Substitutions in a minibinder against eukaryotic translation initiation factor 6

The target was eukaryotic translation initiation factor 6 from Glomerellales.

Target sequence: MAVRAQFENSNEVGVFATLTNSYALTALGASENFYSVFEAELQDVIPICRTTIAGTRIIGRLTAGNRKGLLVPTSTTDQELQHLRNSLPDEIRIQRIEERLSALGNVIVCNDHIALIHPDLERETEEIIADVLGVEVFRQTIADNVLVGSYMSLSNQGGLVHPKTSIQDQDELSSLLQVPLVAGSVNRGSNVVGAGMVVNDWMAVTGLDTTATELSVIESVFRLGEGLGPSNVNTNLKDTMVESFY

Starting binder sequence: RKMSLEEVFLEVFKYLSNEQPQIANEFVDYYIKHHDEYEDDPEKFIEEYFAEYGDYEIPEEIKELIEKLRQ

All structures and effects on binding were computed, so they are plausible estimates rather than measurements.

The first design was L10R+Y31F. Binder L10 lay against target V15 and F16, and binder Y31 against target T56 and I58. Interaction was predicted to be strongly disfavoured, and the starting design remained the incumbent. F31 kept the same partners, whereas R10 left target V15, hydrogen-bonded to the target E8 backbone and approached target R57. Placing a charge on a hydrophobic patch, near a like charge, was the likelier cause.

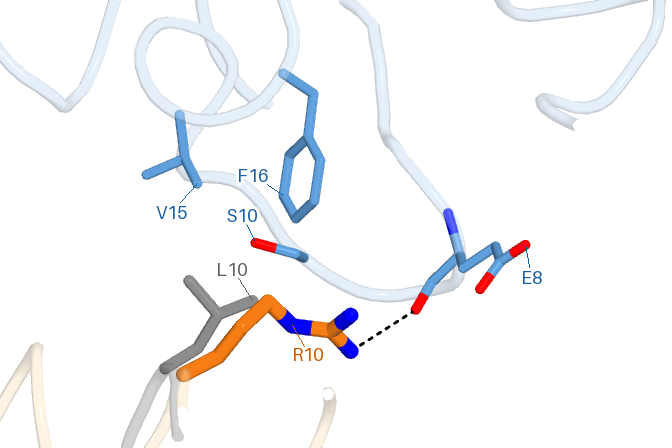
L10R beside target E8, S10, V15 and F16, with the old side chain gray, the new one orange and target residues blue. Only one of the repeated predictions is pictured each time, with dashes for its possible hydrogen bonds; only those that persist from model to model count as bonds in the text.

E6D+H35S altered binder E6, which contacted target F16 and formed a salt bridge with target R57, and binder H35, which rested on target T56. The modelled binder held the target much less firmly. D6 kept only the salt bridge, and S35 made no steady contact. Both shorter side chains gave up packing, so either could have been responsible.

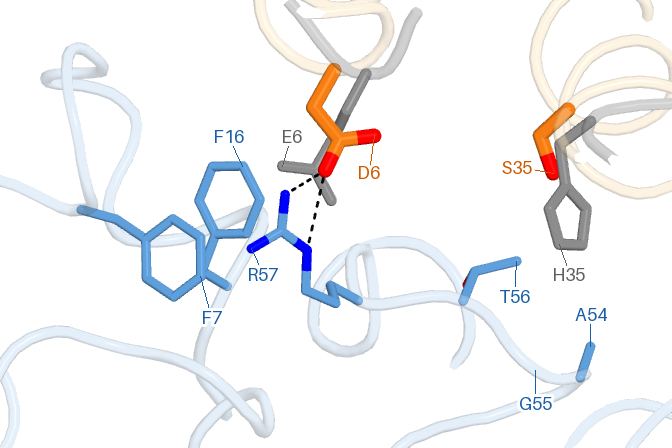
E6D+H35S with target F16, T56 and R57.

S17I+I32V replaced binder S17, which touched target V192 and made a backbone hydrogen bond to target Y151, and binder I32, which met target L62. Relative to the incumbent, the pair strengthened the predicted association and was carried forward. I17 kept the serine's contacts and added packing against target S150 and Y151, while V32 still reached target L62. Extra buried surface at position 17 was a plausible reason, although neither substitution was tried alone.

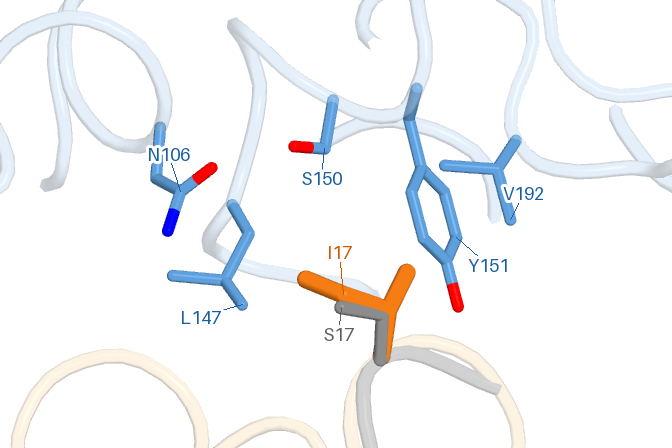
S17I with target S150, Y151 and V192.

K14M+E47R changed binder K14, salt-bridged to target E12, and binder E47, which had no steady contact from helix 3. The variant showed better predicted binding and became the incumbent. M14 lay against target E12 and V192, binder L10 also reached target E12, and R47 stayed off the interface. Nonpolar packing may have outweighed the lost salt bridge, though a contribution from R47 could not be excluded.

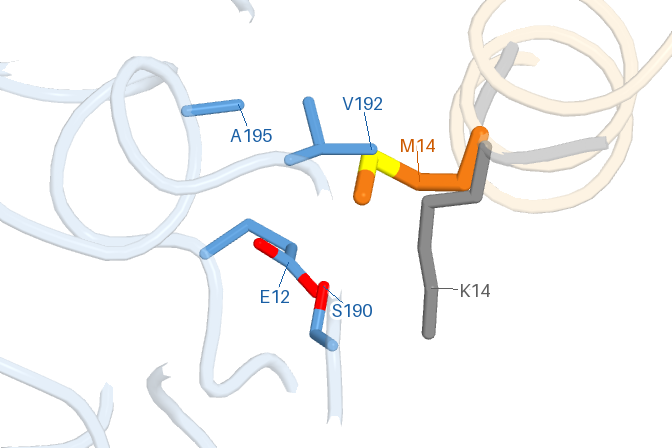
K14M with target E12 and V192.

In R1H+A24V, the original binder residues only grazed target N9 and L147, respectively. The modelled interface was about as stable as before, and the incumbent was kept. H1 remained marginal, while V24 settled against target L147, a contact that apparently added little.

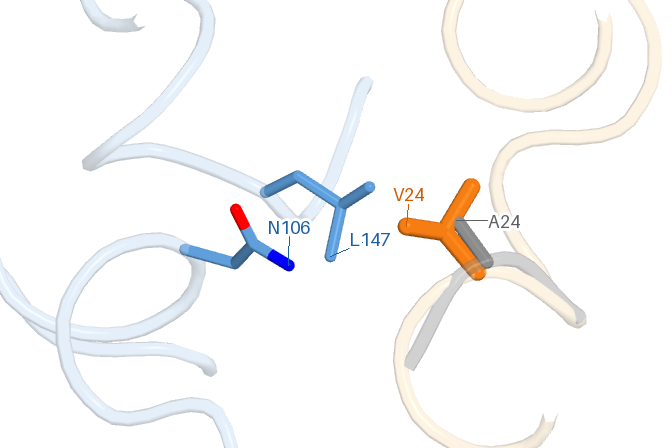
A24V with target N106 and L147.

N18R+D36L replaced binder N18, in faint contact with target Y151, N191 and V192, and binder D36, which had no steady partner. Interaction was predicted to be disfavoured. R18 touched target S190 and formed a salt bridge with target E12, while L36 stayed unengaged. The binder shifted, bringing its E6 and F9 onto target T56 and separating its L10 from target E12. Accommodating the long arginine may have cost more than the salt bridge returned.

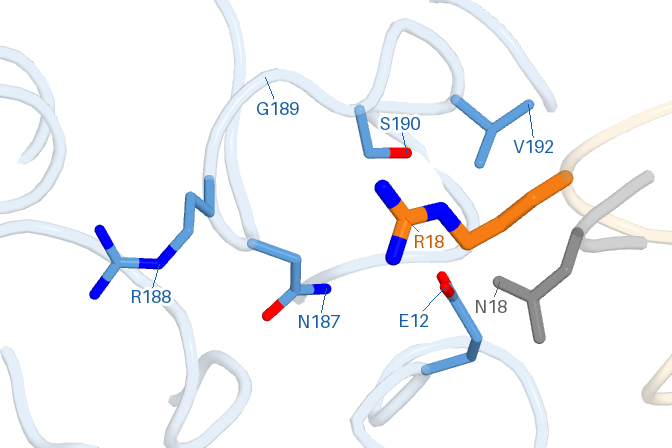
N18R with target E12, S190 and V192, the old binder superimposed on the new pose.

F13L+E26N changed binder F13, which lay against target R61 and N106, and binder E26, outside the interface. The binder was predicted to hold the target about as firmly, and the incumbent stayed. L13 only brushed target R61, but binder I17 and N25 gained contacts with target L147 and A103, respectively, possibly compensating for the lost ring.

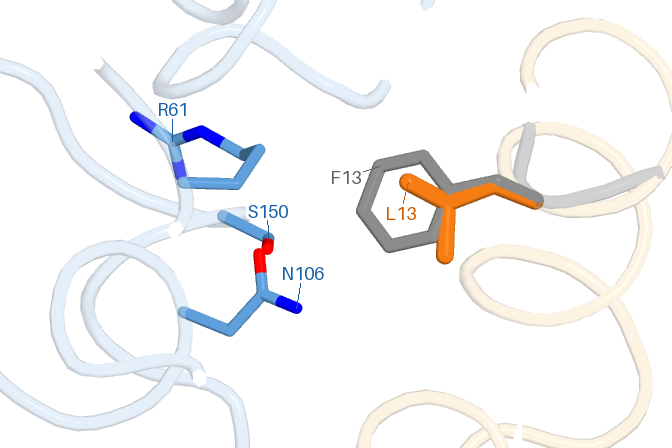
F13L with target R61, N106 and S150.

R1E+M14E altered binder R1, at the fringe of target N9, and binder M14, which spanned target E12 and V192. Relative to the incumbent, it greatly weakened the predicted association. E1 made no steady contact, and E14 sat beside target E12 without reaching V192. Binder L10 also lost target E12, and binder F13 lost target N106. Repulsion between the neighbouring glutamates, together with lost packing, was the likely explanation.

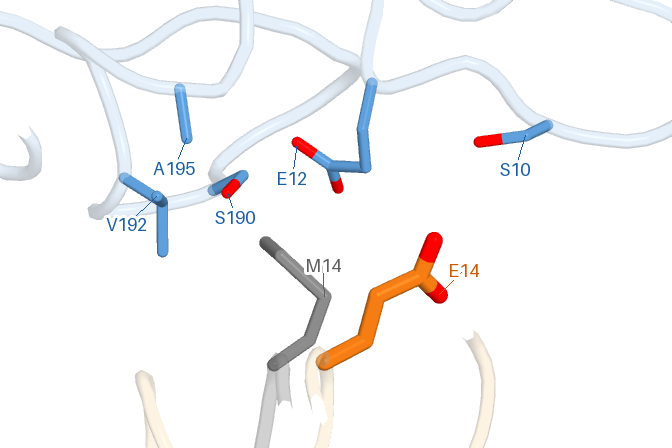
M14E with target E12 and V192.

R1H+K63Q involved binder R1, with its marginal contact to target N9, and binder K63, off the interface in helix 4. The variant showed essentially unchanged predicted binding and was not retained. Neither new residue engaged the target steadily, suggesting that these positive charges mattered little.

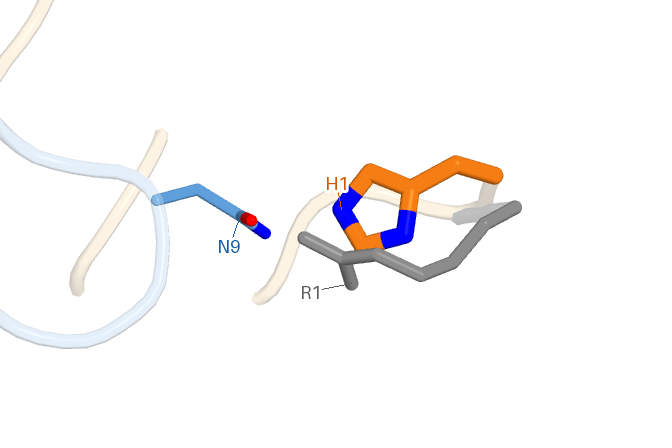
R1H with target N9.

F13L+N25E again removed the binder ring beside target R61 and N106, and replaced binder N25, which hydrogen-bonded to target N106. The modelled interface was much less stable. The binder adopted a different pose, with L13 against target R61 and E25 touching target T56 and forming a salt bridge with target R57. Because F13L had been tolerated alongside E26N, suspicion fell on N25E, which exchanged a neutral amide for a longer, charged side chain.

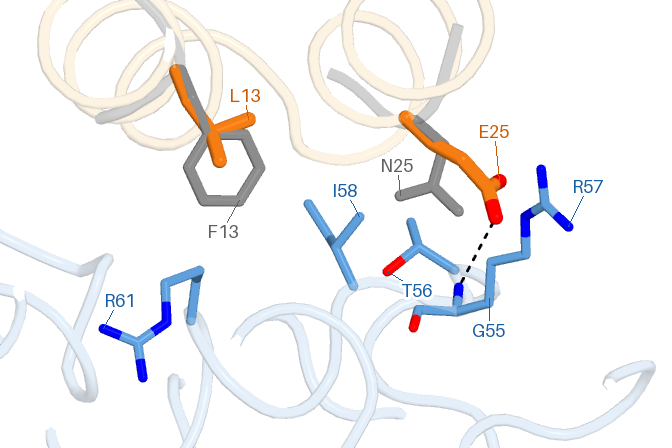
F13L+N25E with target T56, R57 and R61, the old binder superimposed on the new pose.

R1H+L69I changed binder R1, loosely adjoining target N9, and binder L69, a helix 4 residue without a steady target partner. Interaction was predicted to be largely unaffected, and the incumbent stood. Neither new residue held a contact, and one gained between binder H35 and target G55 seemed inconsequential.

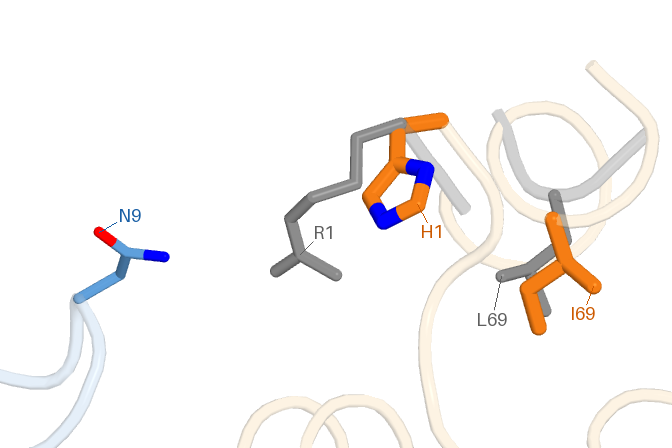
R1H+L69I with target N9.

N25F+Y31M replaced the binder's hydrogen-bond partner for target N106 and its aromatic ring against target T56 and I58. The modelled binder held the target far less firmly. F25 met target L101 and L147 but lacked the hydrogen bond, and M31 kept only target I58. The new hydrophobic contacts apparently could not offset these losses, whose separate costs were unresolved.

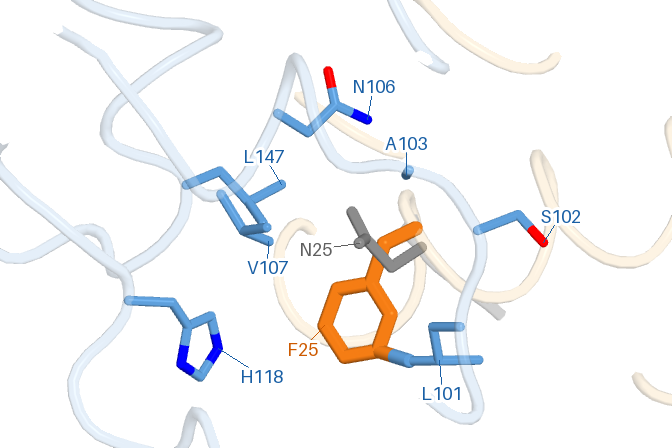
N25F with target L101, N106 and L147.

A24V+L69I combined changes at binder A24, which skimmed target L147, and binder L69, outside the interface. The pair did not appreciably alter the predicted association, so the incumbent was kept. V24 again met target L147, and binder N25 and H35 reached target L101 and G55, respectively. These added contacts did not explain the neutral result.

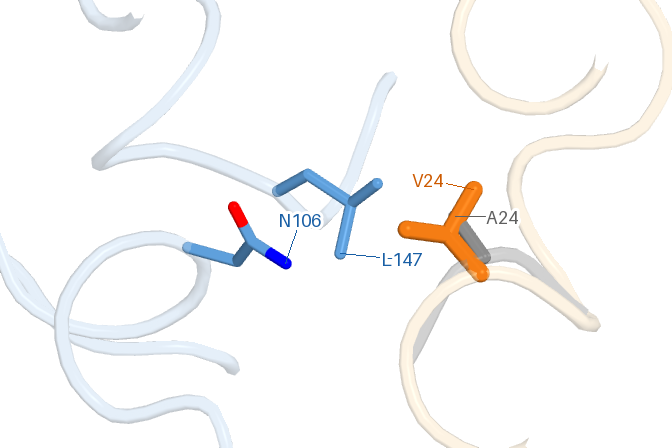
A24V with target N106 and L147.

S4T+E26N changed a loop residue and a helix 2 residue of the binder, neither in steady contact with the target. The variant showed about the same predicted binding and was not adopted. Both replacements stayed off the interface, which probably accounted for their tolerance.

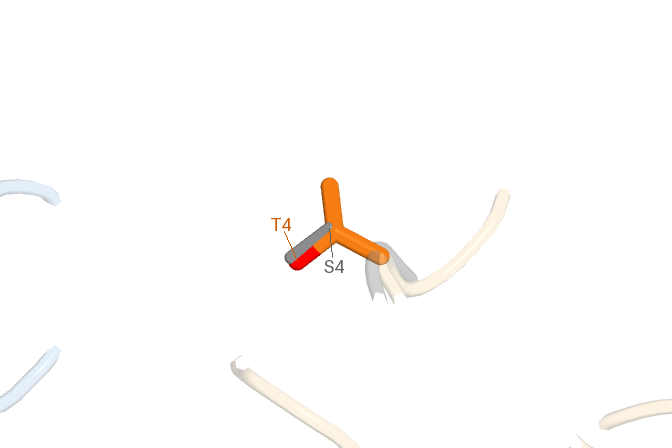
S4T, with no target residue near enough to be drawn.

F13I+A24K replaced binder F13, against target R61 and N106, and binder A24, at the edge of target L147. The computed interface was far less stable. I13 made no steady contact, and binder L10 lost target E12, although K24 lay along target L147 and hydrogen-bonded to target S150. Since leucine at 13 and valine at 24 had been tolerated, the cause may have been the β-branched shape of isoleucine, the length and charge of lysine, or both.

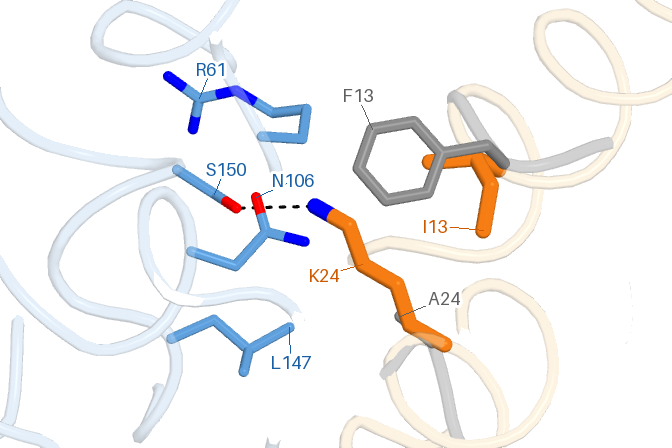
F13I+A24K with target R61, N106, L147 and S150.

The best design overall carried K14M+S17I+I32V+E47R. It was predicted to bind better than the starting design, with a confidently modelled interface.

Final binder sequence: RKMSLEEVFLEVFMYLINEQPQIANEFVDYYVKHHDEYEDDPEKFIREYFAEYGDYEIPEEIKELIEKLRQ

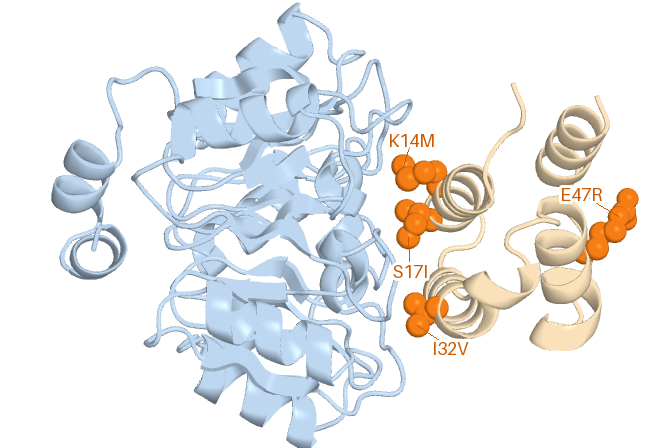
The final complex, with the target pale blue, the binder pale orange and side chains that differ from the start as orange spheres.

The predictions favoured a largely nonpolar face on binder helices 1 and 2. In helix 1, this meant leucine at 10 against target V15 and F16, methionine at 14 against target E12 and V192, and isoleucine at 17 against target S150 and V192. Position 13, near target R61, accepted phenylalanine or, in one pairing, leucine. In helix 2, the best design kept the rings of Y31 and H35 by target T56 and had an aliphatic residue at 32 by target L62. Binder F9, P21 and V28 also made contacts but were never varied. The favoured polar residues were glutamate at 6, long enough both to pair with and to lie along target R57, and asparagine at 25, hydrogen-bonded to target N106.

Although substitutions were always paired, the predictions argued against arginine at binder positions 10 or 18, glutamate at 14, glutamate or phenylalanine at 25, shortening 6 and 35 together, and combining isoleucine at 13 with lysine at 24. They favoured extending hydrophobic packing around target V192 while preserving the pose and the polar contacts to target R57 and N106.